Side-chain changes in a nanobody modelled against an RCK C-terminal domain

An arginine projects from a strand of the target, with a lysine and several aliphatic side chains nearby. The target is the RCK C-terminal domain of the putative transport protein APJL_0985 from Actinobacillus pleuropneumoniae serotype 3, and the binder is a 122-residue nanobody. All structures and outcomes here are computed, and none is measured.

Target sequence: QEFDNNQNQQKEGLDTLNVRLTNPNLGGLKLKEIPDFESHTVIYSRLKRNDQLIVPNVDTVLNVGDVLHLVGEKATLHKMQLILGE

Starting nanobody: QVQLQESGGGLVQAGGSLRLSCAVSGSFSKNMQLDWYRQAPGKQRELVASLDIVGTAEYADSVKGRFTITRDNAKNTVYLQMNSLKPEDTAVYYCHAVNVGLLSSAGGIDYWGQGTQVTVSS

Predicted starting complex, target first:
Amino acid sequence: QEFDNNQNQQKEGLDTLNVRLTNPNLGGLKLKEIPDFESHTVIYSRLKRNDQLIVPNVDTVLNVGDVLHLVGEKATLHKMQLILGE
Amino acid sequence: QVQLQESGGGLVQAGGSLRLSCAVSGSFSKNMQLDWYRQAPGKQRELVASLDIVGTAEYADSVKGRFTITRDNAKNTVYLQMNSLKPEDTAVYYCHAVNVGLLSSAGGIDYWGQGTQVTVSS
Repeated sequence: QEFDNNQNQQKEGLDTLNVRLTNPNLGGLKLKEIPDFESHTVIYSRLKRNDQLIVPNVDTVLNVGDVLHLVGEKATLHKMQLILGE
Repeated sequence: QVQLQESGGGLVQAGGSLRLSCAVSGSFSKNMQLDWYRQAPGKQRELVASLDIVGTAEYADSVKGRFTITRDNAKNTVYLQMNSLKPEDTAVYYCHAVNVGLLSSAGGIDYWGQGTQVTVSS
């Protein structure tokens, strides 16, 4: 979904991207174990698994097929998309 | 310190509408993601709507198309518009805020309201 009129209080330059986890090397890892997690370059805001919407934490275990909802700068989102396998 | 207070719950007939409000007091952070959860008797609490810091909304499949989350930063208030209500929507609804600079329900800076009861009769 696009940004709405509430964006005047949001950080400028931030975007969102939904990325399906298809990289099999990342299945079974906790969120904190993903490459570049320690940089905090993106925010993992939400996760959709089957019919369930989840707010993840650092210990959330990822499954291949999860849709990860990311917030971050556009270039960083594209970098993470390459890592996660979309 | 942030405090959340829900209002707008009540009894409504199936097919009806309610709008829940969540007043946010204290130091309101622009880095906060705002969410609505619900918990039906005997069930685990579930996320139904989520609004990230850039204004993108996501919904549980069970409410998609019927519920809308919005935010009014001038009033420090988040809303949940609930249309086409079904008996299955009966639950206590909770407002939730999390500082998305720290993604953690286990140790991060998140806040919960006290809840407001929604009862949908057939």

Numbering is sequential along each chain, with no antibody scheme applied. Every change is in the binder, and each candidate is built on and compared with the working design, the best one so far.

The first candidate, T56→S, alters a CDR2 threonine whose backbone hydrogen-bonds to target R46. The change is predicted to enhance affinity and is kept. Serine retains that bond and adds one from its side chain, while the pose shifts and binder E58 gains a salt bridge to R46. Removing the methyl group may free the hydroxyl to reach the arginine.

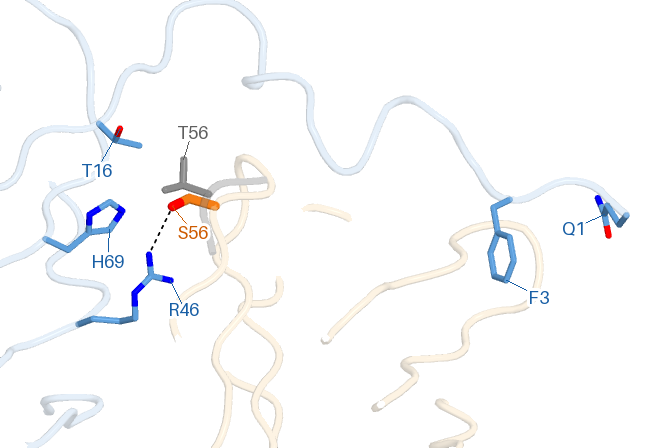
T56→S near target R46, T16 and H69, with the old side chain gray, the new one orange and target residues blue. The close-ups each come from a single predicted structure, whose polar contacts are dashed; some don't hold up in repeat predictions, and the text doesn't count them.

In K30→S/E58→D/V98→I, neither K30 (CDR1) nor V98 (CDR3) has a stable contact, while E58 (CDR2) lies against target R46 and L53 and forms a salt bridge with R46. Once these changes are introduced, the modelled interaction strengthens, and all three are carried forward. In a shifted pose, S30 hydrogen-bonds to target K11, D58 moves its salt bridge to target K48, and I98 stays out of contact. Removing a positive charge near K11 may help, but the contributions cannot be separated here.

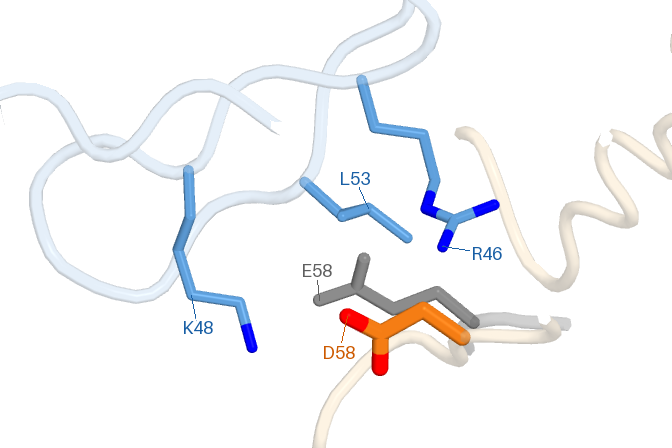
E58→D beside target R46, K48 and L53.

Y59→R replaces a CDR2 tyrosine that grazes target L53. The predicted bond is about as strong as in the working design, which stays unchanged. Arginine also only grazes L53, so this side chain probably contributes little.

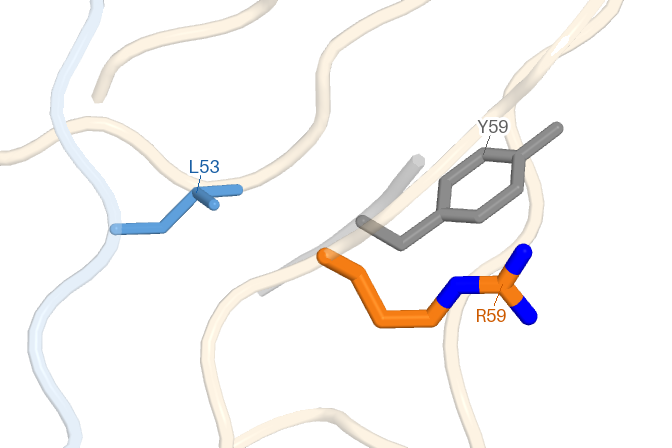
Y59→R beside target L53.

L103→Y enlarges a CDR3 leucine in marginal contact with target T41 and I43. The binder is expected to grip about the same, and leucine stays. Tyrosine rests against target L14, T41, G72 and E73 and hydrogen-bonds to E73, so the contacts do not explain the lack of gain.

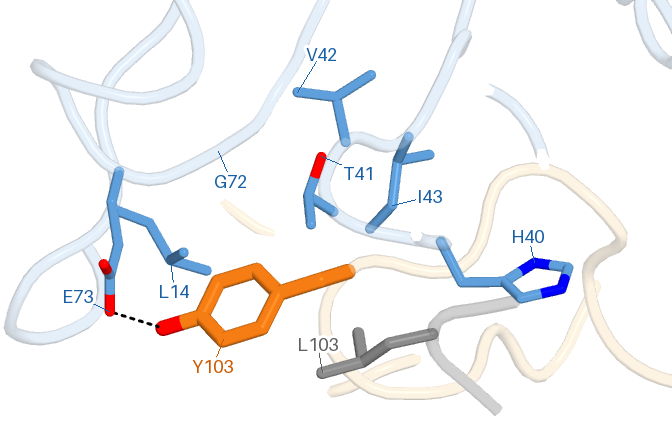
L103→Y among target L14, T41, I43, G72 and E73.

L103→F places phenylalanine at the same lightly touching position. It is predicted to preserve affinity and is not adopted. The ring finds no lasting partner, suggesting that this position adds little whether or not it reaches the target.

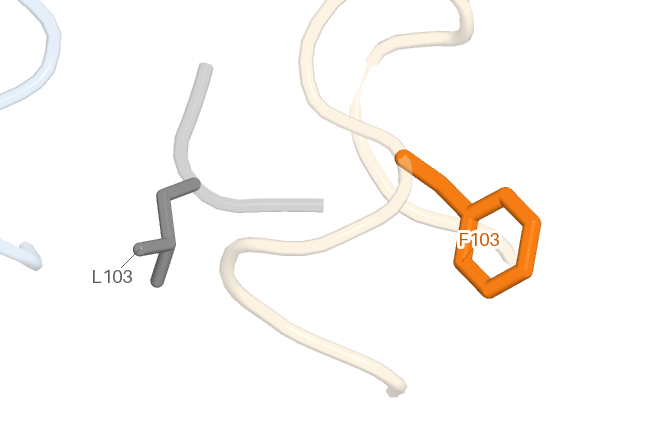
L103→F, with the old binder laid onto the new pose and no target residue near enough to draw.

A106→S adds a hydroxyl to a CDR3 alanine that skims target V58. The computed interaction persists essentially unaltered, and alanine remains. Serine brushes target N57 and V58, apparently without finding a hydrogen bond.

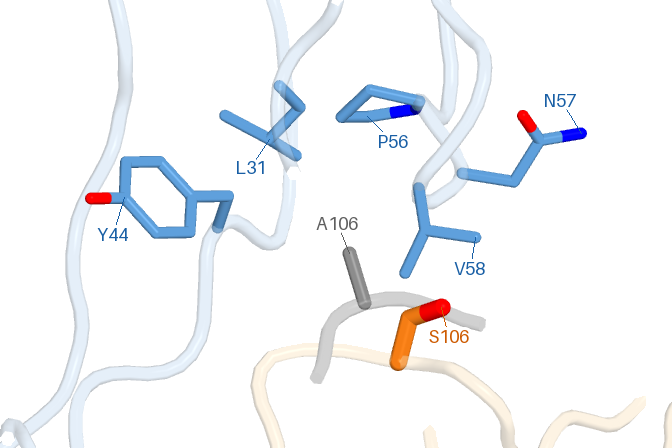
A106→S near target Y44, N57 and V58.

S50→W changes a CDR2 serine that sits against target R46. The predicted bond is far weaker than in the working design, and the change is dropped. The complex cannot be modelled reliably, probably because there is no room for an indole so close to the arginine.

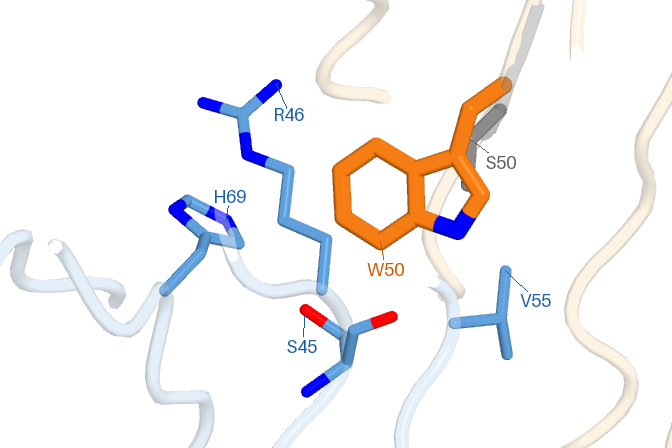
S50→W near target S45, R46, V55 and H69.

D35→L replaces a CDR1 aspartate in faint contact with target V55. The modelled binder grips far worse, so aspartate stays. Leucine gets no better hold on V55, and binder L47 and S50 lose their packing on target V55 and R46, respectively. The aspartate may support these neighbours.

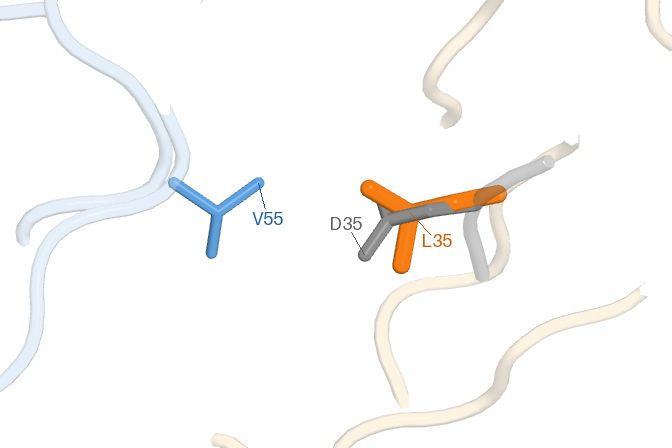
D35→L beside target V55.

S105→Y changes a CDR3 serine resting on target F37. Affinity is predicted to be preserved, and the working design stands. Tyrosine makes no consistent contact, so the aromatic pairing that might be expected with F37 does not form.

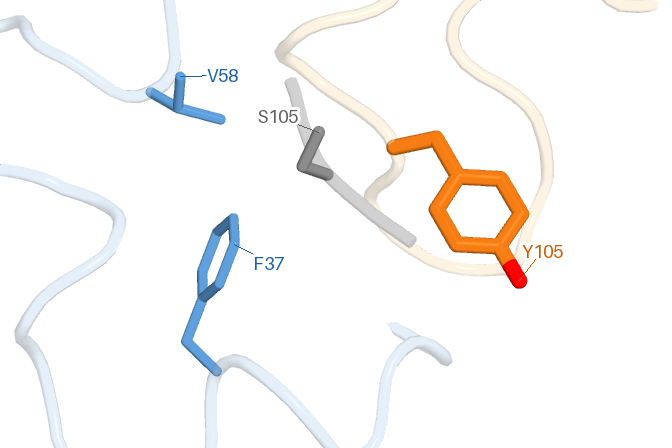
S105→Y near target F37 and V58.

G107→E gives a side chain to a CDR3 glycine that just reaches target V58. The modelled interaction is much the same, and glycine is retained. Glutamate only skims target F37 and V58, which offer it no complementary charge.

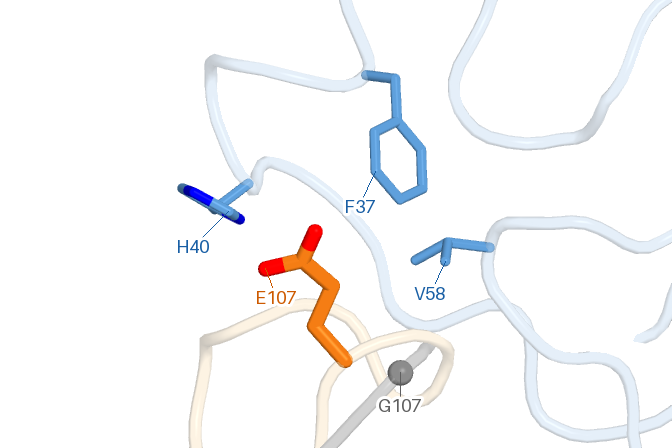
G107→E near target F37, H40 and V58.

Q33→D/S56→G/L103→G alters all three CDRs. Binder Q33 (CDR1) packs against target S45 and hydrogen-bonds to its backbone, S56 bonds to target R46, and L103 grazes target T41 and I43. The predicted bond is weaker, and the set is discarded. D33 hydrogen-bonds to S45 but loses the packing and backbone bond, G56 releases R46, and G103 merely brushes target H40. These losses seem to outweigh new bonds from binder S50 and S105, though no single change can be blamed from this candidate alone.

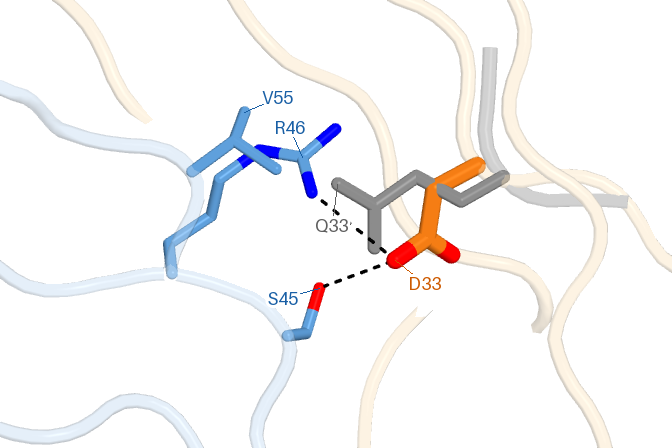
Q33→D near target S45, R46 and V55.

V100→Y enlarges a CDR3 valine that lies on target I43. The binder is expected to grip better, and this becomes the working design. Tyrosine still covers I43, and the backbone of binder I53 gains a hydrogen bond to target K11. A broad ring plausibly shields the hydrophobic isoleucine better than valine does.

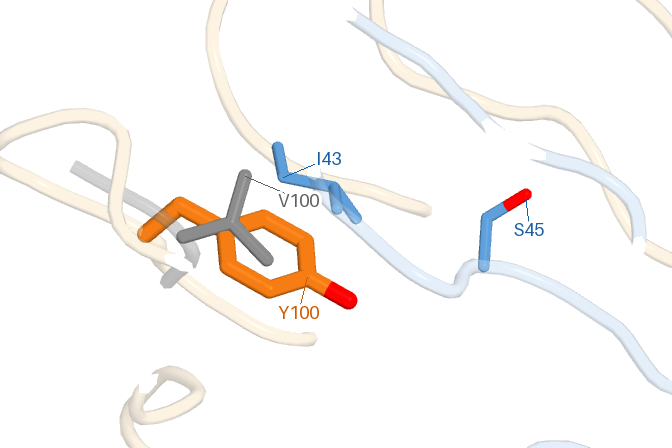
V100→Y beside target I43 and S45.

Q33→D alone shortens the glutamine that packs on target S45 and bonds to its backbone. It is predicted to reduce affinity and is set aside. Aspartate again bonds to S45 without reproducing either contact, probably because it is too short and lacks the amide donor. It may therefore account for some of the earlier triple change's loss.

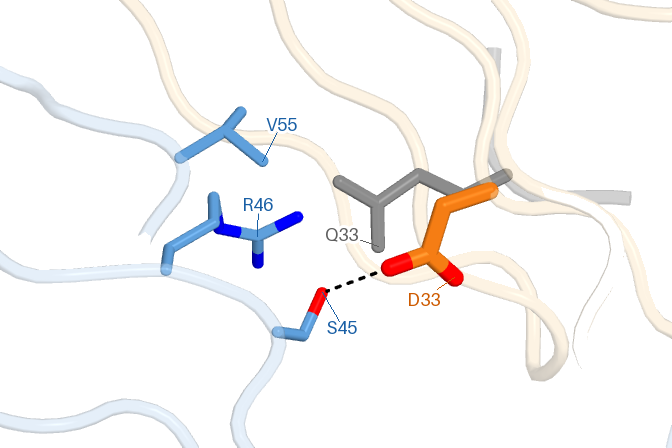
Q33→D alone, near target S45, R46 and V55.

D58→E restores glutamate where aspartate touches target R46 and L53 and pairs with target K48. The computed interaction holds at about the same level, and aspartate stays. The salt bridge returns to R46, while binder D61 takes up K48. Either acid seems to serve, which hints that the earlier gain came from position 30 or 98.

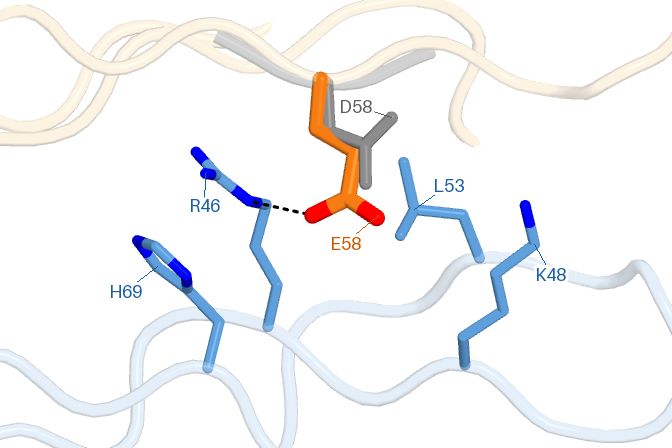
D58→E among target R46, K48, L53 and H69.

G108→Y replaces a CDR3 glycine with no regular target contact. The predicted bond is stronger than in the working design, and the change is kept. Tyrosine lies against target N57, probably extending the interface onto a loop that glycine cannot reach.

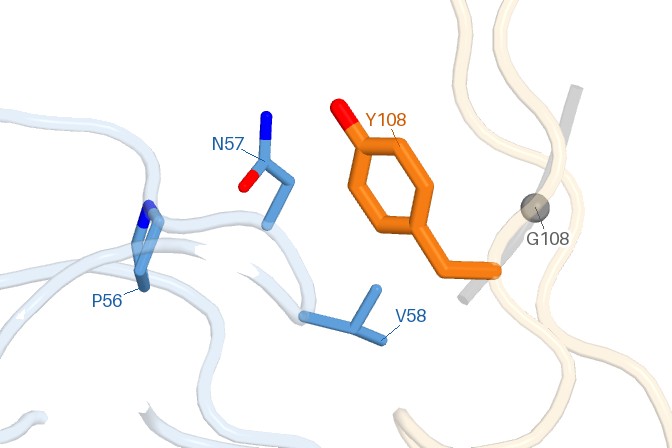
G108→Y beside target P56, N57 and V58.

D35→T puts a small polar residue in place of the aspartate grazing target V55. The modelled binder grips worse, and aspartate is retained. Threonine also grazes V55, but binder S50 loses its packing and backbone bond with target R46, which instead forms salt bridges with binder D52 and D58. Leucine also disturbed S50, so D35 may help organize the surroundings of the arginine.

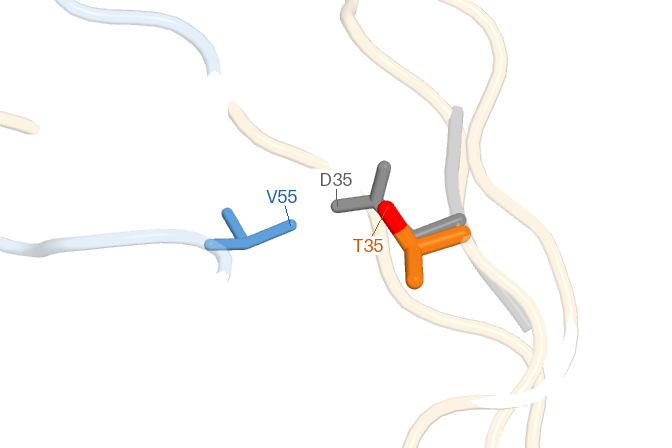
D35→T beside target V55.

S105→L changes a serine that now touches target F37, makes a backbone-to-backbone hydrogen bond with target V42 and bonds to the backbone of target Y44. The change is predicted to reduce affinity and is not kept. Leucine holds only the F37 contact, and the lost bonds are the likely cost. They were not evident in the design that tolerated tyrosine here, which may explain the difference.

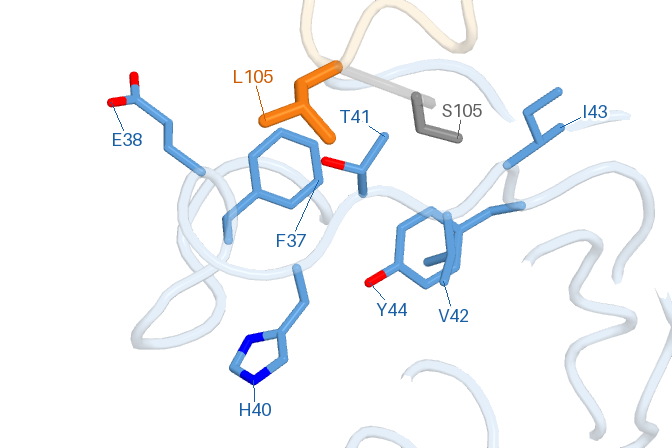
S105→L among target F37, V42, I43 and Y44.

Q33→F substitutes a ring for the glutamine bonded to the backbone of target S45. The modelled interaction weakens greatly, and glutamine stays. Phenylalanine packs against target I43, S45 and V71, but the S45 bond disappears, the pose shifts, and binder S30 and S50 lose their backbone bonds to target K11 and R46. As with aspartate, losing the amide appears costly, and the added bulk may compound it.

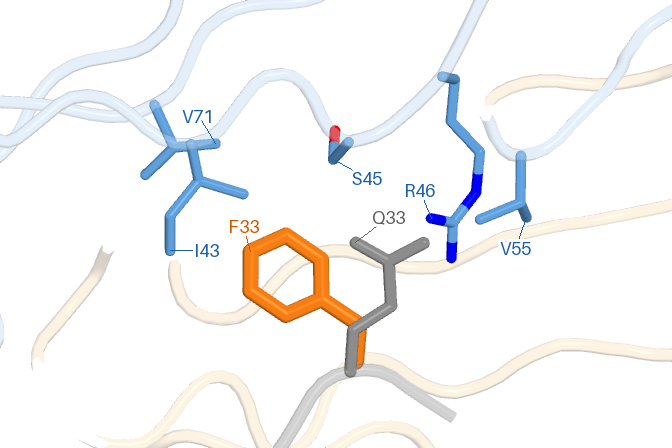
Q33→F among target I43, S45, R46, V55 and V71.

The best design overall carries K30→S/T56→S/E58→D/V98→I/V100→Y/G108→Y. Its interface is modelled with confidence, and it is predicted to bind far better than the starting nanobody.

Final nanobody: QVQLQESGGGLVQAGGSLRLSCAVSGSFSSNMQLDWYRQAPGKQRELVASLDIVGSADYADSVKGRFTITRDNAKNTVYLQMNSLKPEDTAVYYCHAINYGLLSSAGYIDYWGQGTQVTVSS

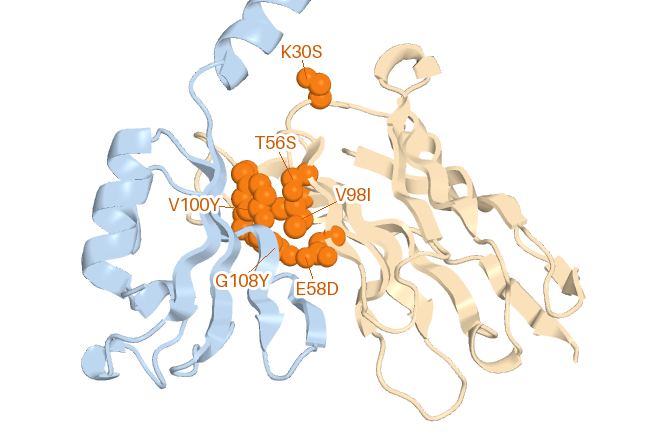
The final complex, with the target pale blue, the binder pale orange and side chains that differ from the start as orange spheres.

The predictions favor a binder that surrounds target R46 with small polar residues, serines at 50 and 56, and has an acid of either length at 58, near target R46 and K48. They favor glutamine at 33 for the backbone of target S45, aspartate at 35 as apparent support, and serine at 105 for the backbone of target V42 and Y44. Serine at 30 pairs with target K11, although its benefit is not isolated. Binder L47 covers target L53, I54 and V55, binder I53 covers target I43 and V71, and tyrosines at 100 and 108 suit target I43 and N57. The substitutions tried singly at 59, 103, 106 and 107 make little difference. The predictions argue against bulk at 50, replacing Q33 or D35, and trading hydrogen bonds to the target's backbone for hydrophobic contact.